Engineer: The target is a periplasmic or secreted lipoprotein, possibly one domain of it: MPTLYKLVCDEISSKGFEYLKNGKGSHEKWCNKETGKMLLVPHNLKSRHTANGILKDAGIPKKF

The starting nanobody, numbered sequentially along its chain, is: QLQLVESGGGLVQPGGSLRLSCEASGFTFSDADLYWYRQAPGKQRELVAFIVDDGTTHYADSVKGRFTISRDNAKNTVYLQMNSLRPEDTAIYYCAKDVQTGYAYENYWGKGTPVTVSS

Predicted starting complex, target first:
Amino acid sequence: MPTLYKLVCDEISSKGFEYLKNGKGSHEKWCNKETGKMLLVPHNLKSRHTANGILKDAGIPKKF
Amino acid sequence: QLQLVESGGGLVQPGGSLRLSCEASGFTFSDADLYWYRQAPGKQRELVAFIVDDGTTHYADSVKGRFTISRDNAKNTVYLQMNSLRPEDTAIYYCAKDVQTGYAYENYWGKGTPVTVSS
């Protein structure tokens, strides 16, 4: 079974987001280089609420 | 307390050069990613370039090879060197810093500095 992290990363990649760098702690920064929009994605993503929040900020309907 | 102040805009002929500056305060500059956007009349604000805290840069395709973003952490300043300017570069140029909001970022915008490229 794919992790919630992997599912979220696949979804935001479909909207043009790419991994940019590690942030502090257990987080990553992802970037849509055409728009400049940035997202903060936890490495250890376990919360459906957090996952849906990231999707919403990426312009993707709730899925979890 | 967060403040971004752009300067260096003006009127320039096609093929000319300008250097924009953005002086920042109210945050740890060396930890920040800094952005230049522009907005031409009647258009949406668009990304021009950004520079990551480690110095890594990114440019919109329309400005690659002509514009250079750089930073001076000692002066809390990010720069945009604009060479080979074209009339389509005419816009208000905005410095920006992203601010974390939950699990996303929103931009804090400077006031903007106008650039006009015209003969």

Analyst: All structures and binding outcomes here are computed predictions, not measurements.

Engineer: The first design makes D31I and Y35R in the binder's CDR1 and F50W in CDR2. D31 has no steady contact, Y35 rests on target M38, and F50 lies against target L20, C31, K33 and M38. Is the set tolerated without loss of affinity?

Analyst: No, predicted affinity falls, and no reliable bound structure emerges. A charge beside target M38 or a larger ring at binder position 50 may fit poorly, but neither is tested alone.

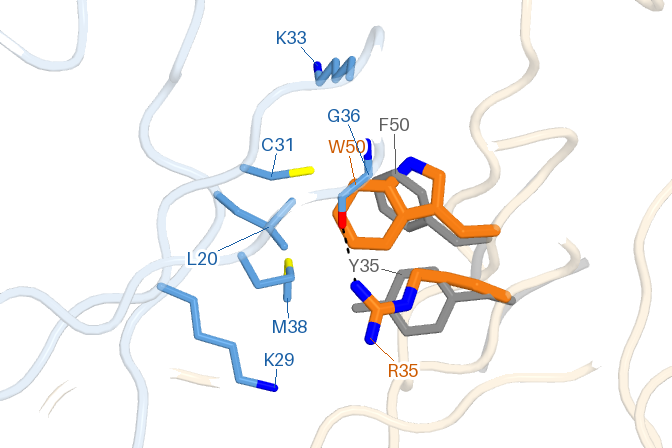
Binder F50W and Y35R, old side chains gray and new ones orange, with target L20, C31, K33 and M38 in blue. Here and below, any dashes link polar atoms that lie close in one sampled model; the text follows the consensus of the predictions, so the two can differ.

Engineer: Binder V52, in CDR2, sits against target L20 and K21. Can I order V52F without worrying about losing binding?

Analyst: No, binding is expected to drop. The binder cannot be placed with confidence, perhaps because a rigid ring is too large for the space valine fills.

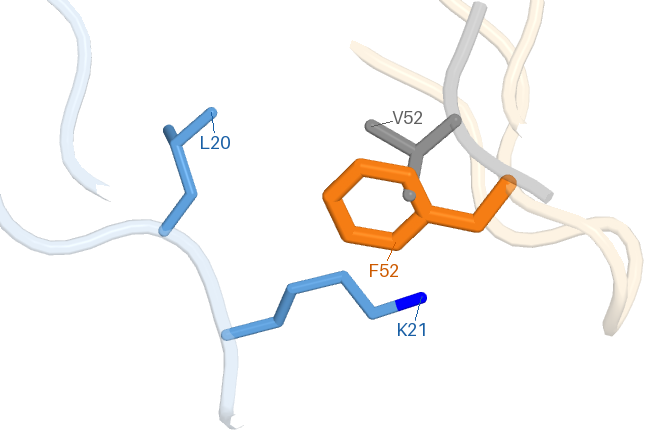
Binder V52F with target L20 and K21.

Engineer: Binder D33, in CDR1, forms salt bridges with target K21 and K29, while Y35 meets target M38 and V52 meets target L20 and K21. Is combining D33W, Y35V and V52W bad news for binding?

Analyst: Yes, modelled binding is weaker and the pose is uncertain. Crowding by a ring at binder position 52 is again plausible, though the other substitutions may contribute.

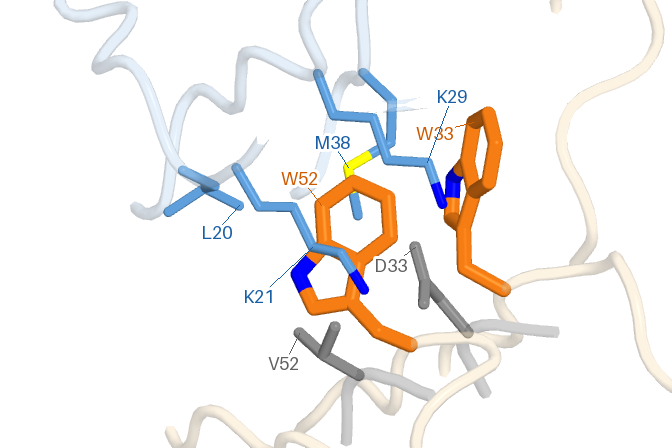
Binder V52W and D33W with target L20, K21, K29 and M38.

Engineer: In CDR3, binder Y103 makes a backbone-to-backbone hydrogen bond with target L40 and leans on the target's helical T50 and I54. Is Y103L tolerated?

Analyst: Yes, predicted affinity is about unchanged, so the starting design remains the incumbent. Leucine only grazes target L40, T50 and D57. The hydrogen bonds from binder Y37 to target T35 and binder Y105 to target M38 disappear, and the contacts don't explain why that costs so little.

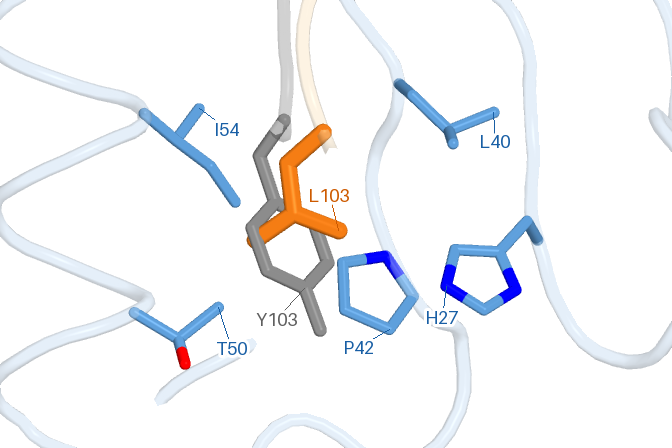
Binder Y103L with target L40, T50 and I54.

Engineer: Can I safely order Y103S, removing that same ring from target T50 and I54?

Analyst: Yes, binding is predicted to hold steady, and the incumbent stays. Serine just brushes target L40 and D57, suggesting that the ring is dispensable in this background.

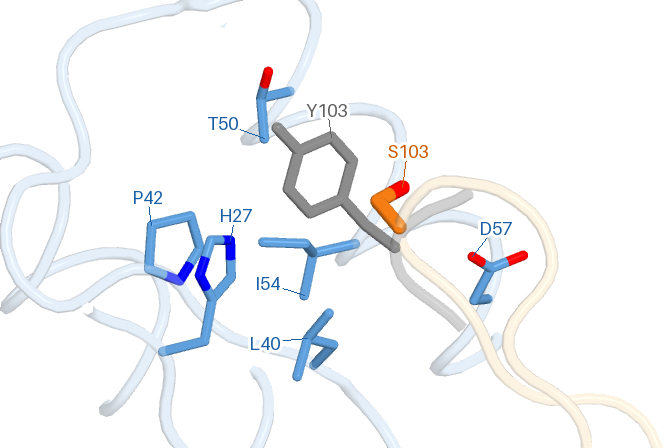
Binder Y103S with target L40, T50, I54 and D57.

Engineer: Is V52L with Y103T bad news? It replaces the valine against target L20 and K21, and the tyrosine against target L40, T50 and I54.

Analyst: No, it is neither good nor bad for computed binding, and is not kept. Binder L52 contacts target L20, and T103 skims target L40 and D57. Binder Y35 gains a hydrogen bond to target K29, but binder Y37 and Y105 lose theirs, and A104 no longer rests on target D57. Position 52 seems to accept a modestly larger aliphatic side chain.

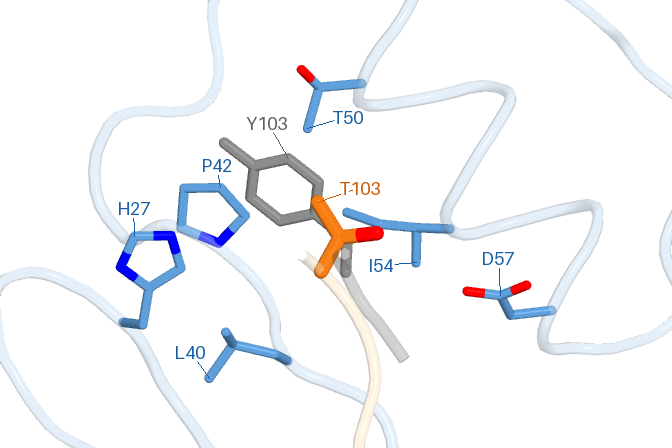
Binder Y103T with target L40, T50, I54 and D57.

Engineer: Binder D33 pairs with target K21 and K29. Y105, in CDR3, lies on the target's strand residues K29, M38, L39 and L40, with a backbone hydrogen bond to M38. Are D33N and Y105F tolerated together?

Analyst: Yes, and predicted affinity even improves, making this the incumbent. F105 retains the backbone bond and its packing on target M38 and L40, while N33 lightly touches target K29 and M38. Binder Y35 gains packing on target G36, and Y103 a backbone hydrogen bond to target D57. Binder F50 loses target L20, V52 loses target K21, and D98 loses its salt bridge to target K29. The binder may be settling into a better fit, but neither substitution can take sole credit.

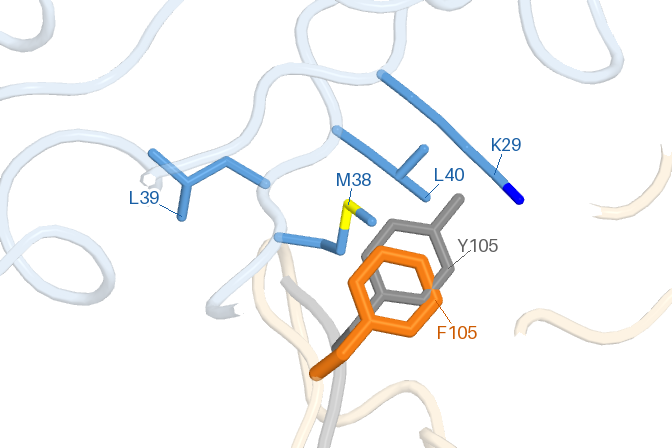
Binder Y105F with target K29, M38, L39 and L40.

Engineer: Binder D53, in CDR2, forms a salt bridge with target K21. Can I order D53T without risking binding?

Analyst: No, predicted binding drops. Threonine finds no lasting contact, probably because it lacks the negative charge that attracts the lysine.

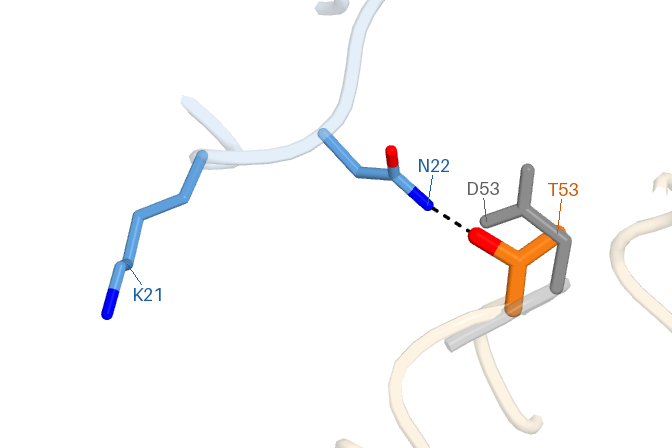
Binder D53T with target K21 and N22.

Engineer: Binder Y35 now hydrogen-bonds to the backbone of target G36, F50 covers target C31 and K33, and Y103 contacts target L40, T50, G53, I54 and D57. Are Y35F, F50G and Y103R bad news?

Analyst: Yes, very bad news for modelled binding, with no dependable pose. Losing the hydroxyl at binder position 35 and the ring at 50 could remove both a hydrogen bond and hydrophobic packing, though the arginine may also matter.

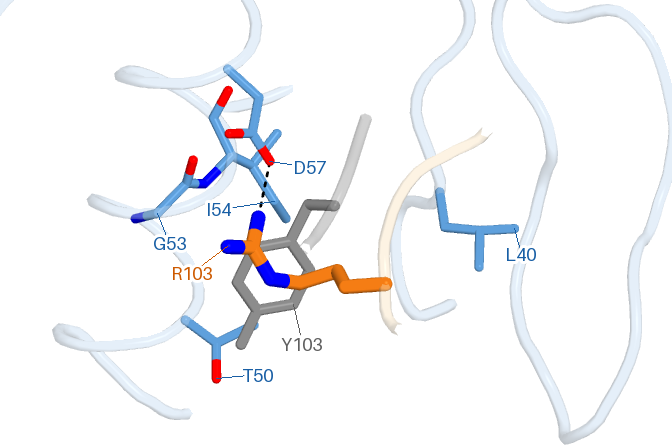
Binder Y103R with target L40, T50, G53, I54 and D57.

Engineer: Binder V52 now only grazes target L20. H58, in CDR2, lies along target K33 and hydrogen-bonds to its backbone, and Y103 spans target L40 and the helix. Are V52M, H58E and Y103V tolerated?

Analyst: No, computed affinity falls sharply and the placement is unreliable. Earlier designs accept some change at binder positions 52 and 103, which makes H58E a suspect, but those use other residues in another background.

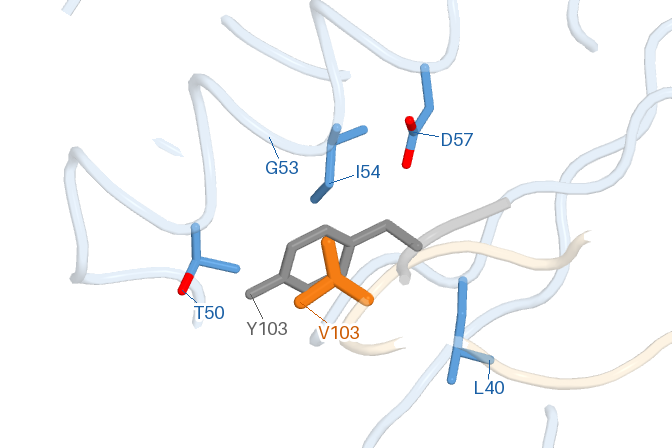
Binder Y103V with target L40, T50, G53, I54 and D57.

Engineer: Can I order F50E, H58Q and A104F without losing binding? Binder F50 touches target C31 and K33, H58 holds that same lysine, and A104 in CDR3 sits against target D57 with a backbone hydrogen bond.

Analyst: No, binding is expected to drop steeply, and there is no trustworthy complex to inspect. A charge on a hydrophobic patch, the missing histidine or a ring crowding the target helix could each be responsible.

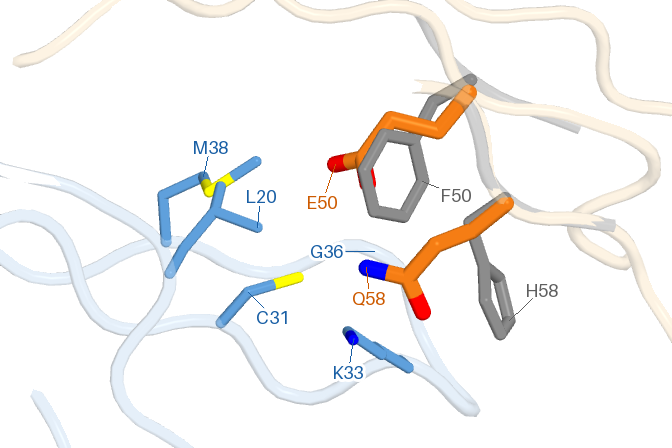
Binder F50E and H58Q, laid onto the earlier design's pose, with target L20, C31, K33 and M38.

Engineer: In CDR3, binder Q100 rests on target L40 and T101 brushes target D57. Is Q100N with T101H bad news?

Analyst: Yes, predicted binding is far weaker, with no settled pose. Asparagine has less reach and histidine adds bulk, but the modest original contacts don't explain so large a loss.

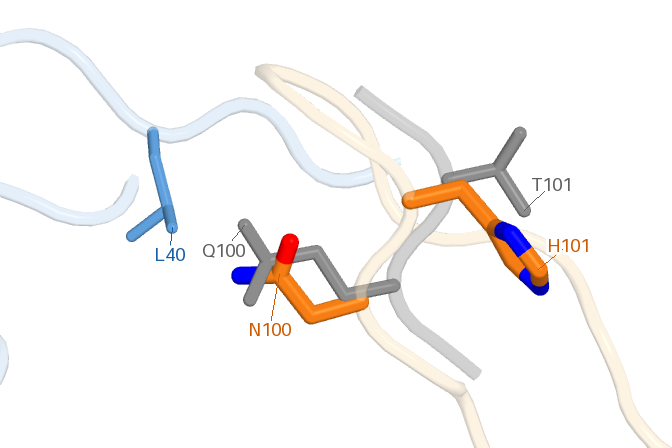
Binder Q100N and T101H with target L40.

Engineer: Binder D53 pairs with target K21, its CDR2 neighbour G55 has no steady contact, and A104 sits on target D57. Are D53E, G55D and A104G tolerated?

Analyst: Yes, and modelled affinity improves, so all three enter the incumbent. E53 bridges to both target K21 and K29, D55 has no stable partner, and G104 keeps the backbone bond to target D57. Binder N33 gains a hydrogen bond to target K29 and D54 packs against target K21, while Y103 slips off target G53 and F105 loses its backbone bond to target M38. Glutamate's longer reach is a plausible cause, though it is not isolated.

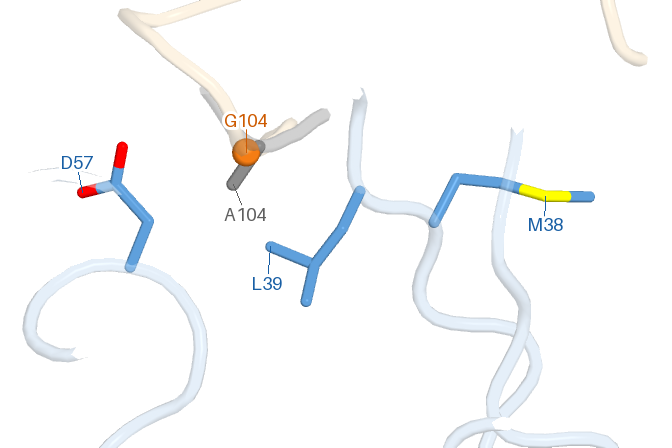
Binder A104G with target M38, L39 and D57.

Engineer: With binder E53 now bridging target K21 and K29, can I safely order E53Q?

Analyst: No, binding is predicted to weaken. Glutamine makes only glancing contact with target K21. It is nearly the same size as glutamate, so charge is probably what counts, as D53T also suggests.

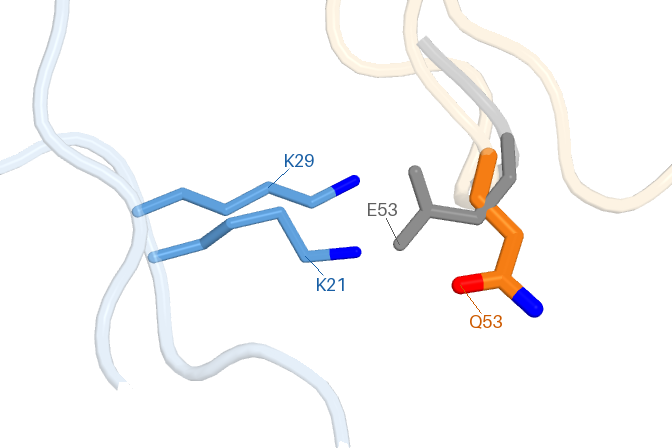
Binder E53Q with target K21 and K29.

Engineer: In CDR3, binder V99 has no regular contact and Q100 lies on target L40. Is V99E with Q100R bad news?

Analyst: No, computed binding is about the same, and the incumbent stands. E99 finds no partner, R100 still lies on target L40, and binder Y103 regains target G53. Arginine's aliphatic stem can probably pack much as glutamine's does.

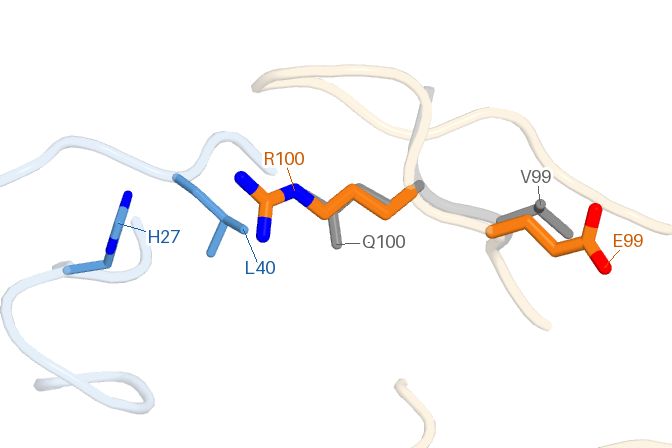
Binder Q100R and V99E with target H27 and L40.

Engineer: Binder E53 holds target K21 and K29, while in CDR3, D98 grazes target M38 and T101 grazes target D57. Are E53Y, D98V and T101W tolerated?

Analyst: No, much of the predicted affinity is lost, and the pose is uncertain. That fits the other losses of charge at binder position 53, although the CDR3 substitutions may add to the damage.

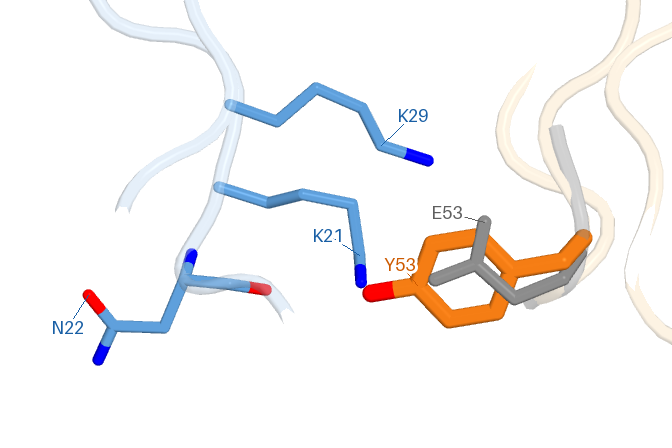
Binder E53Y, laid onto the earlier design's pose, with target K21, N22 and K29.

Engineer: Can I order H58W, T101K and G104H without worry? Binder H58 packs and hydrogen-bonds with target K33, T101 skims target D57, and G104 has a backbone bond to that aspartate.

Analyst: No, expect a large drop in binding, with no convincing bound arrangement. Every design that replaces binder H58 or puts a ring at 104 fares badly, hinting at tight fits, but all carry other substitutions too.

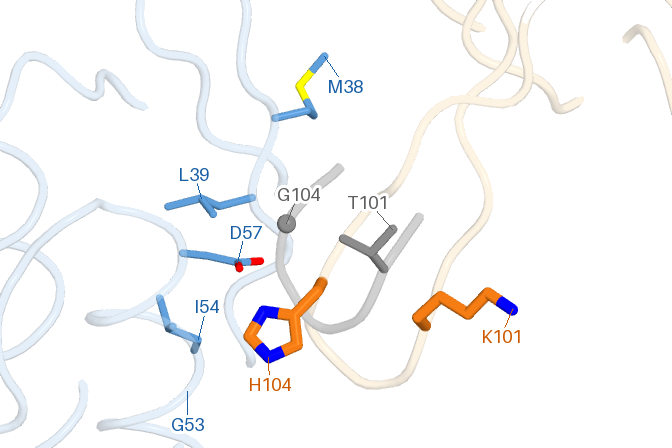
Binder G104H and T101K with target M38, L39, I54 and D57.

Engineer: Binder V52 lightly touches target L20, K21, K29 and M38. D54, also in CDR2, packs against target K21 and forms a salt bridge with it. Is V52A with D54E bad news?

Analyst: Yes, modelled binding is much weaker. A52 loses steady contact, and E54 keeps the salt bridge without the packing. Binder N33 loses its hydrogen bond to target K29, and Y35 comes off target M38. Even these conservative changes seem to loosen the surrounding fit, though their shares cannot be separated.

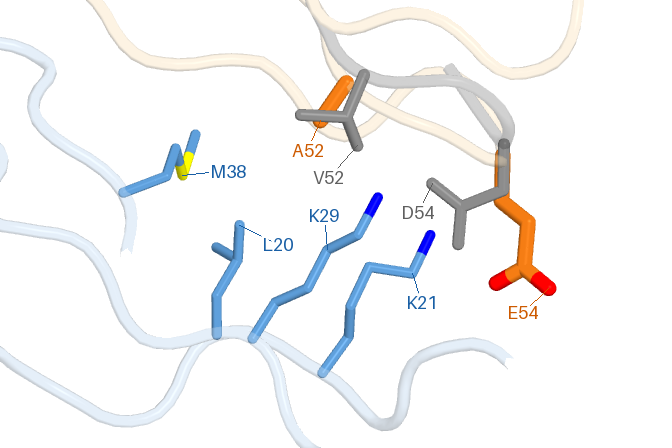
Binder D54E and V52A with target L20, K21, K29 and M38.

Engineer: Binder D98 makes only marginal contact with target M38. Is D98G tolerated?

Analyst: Yes, and predicted affinity improves, so it joins the incumbent. Glycine makes no steady contact itself, but binder N33 and V52 now pack against target M38, and E53 against target K21. Removing an aspartate that no longer has a salt bridge to the target may let its neighbours settle closer.

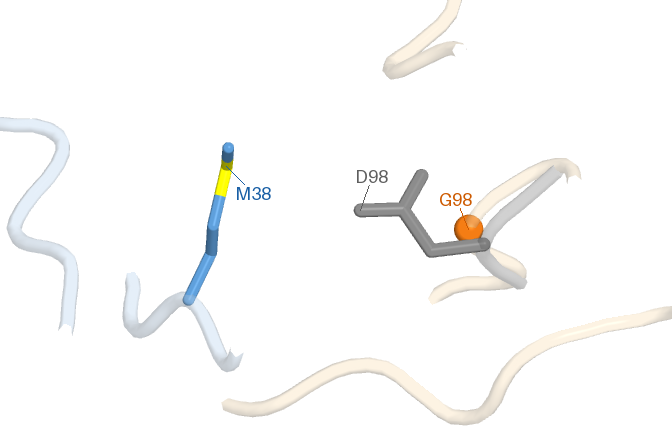
Binder D98G with target M38.

Engineer: Which design is best overall?

Analyst: The one carrying D33N, D53E, G55D, D98G, A104G and Y105F, which has a confidently modelled interface and is predicted to bind far better than the start: QLQLVESGGGLVQPGGSLRLSCEASGFTFSDANLYWYRQAPGKQRELVAFIVEDDTTHYADSVKGRFTISRDNAKNTVYLQMNSLRPEDTAIYYCAKGVQTGYGFENYWGKGTPVTVSS

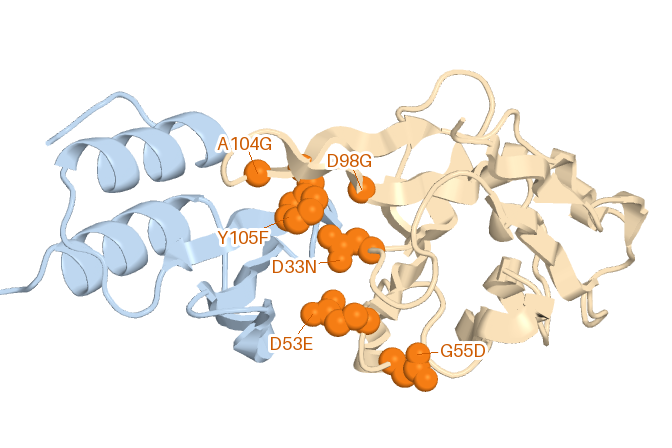
The whole final complex, with the target pale blue, the binder pale orange and side chains that differ from the start as orange spheres.

Engineer: What does this target want from a binder?

Analyst: The predictions favor acidic side chains facing its lysines. The clearest case is binder position 53, where glutamate reaches target K21 and K29 and neutral replacements do worse. Binder D54 also pairs with target K21, and D31 with target K24. Not every acid is needed, since the improved designs give up binder D33 and D98.

They also favor close hydrophobic packing on the target's strands, with binder Y35, F50, V52 and F105 covering target L20, C31, G36, M38 and L40. Position 52 appears to suit valine or leucine. Binder Y35, Y37 and H58 add hydrogen bonds to the target backbone at G36, T35 and K33, though none is tested alone.

In the binder's CDR3, glycine is favored over aspartate at 98, and a small residue appears to suit 104, beside target D57. Binder Y103 links target L40 and the helix, although smaller residues do about as well in the starting background.

The predictions argue against neutralizing binder position 53 or putting a ring at 52. Less certainly, because the evidence comes from combined substitutions, they disfavor replacing binder Y35, F50 or H58, adding bulk at 101 or 104, and shrinking 52 while lengthening 54.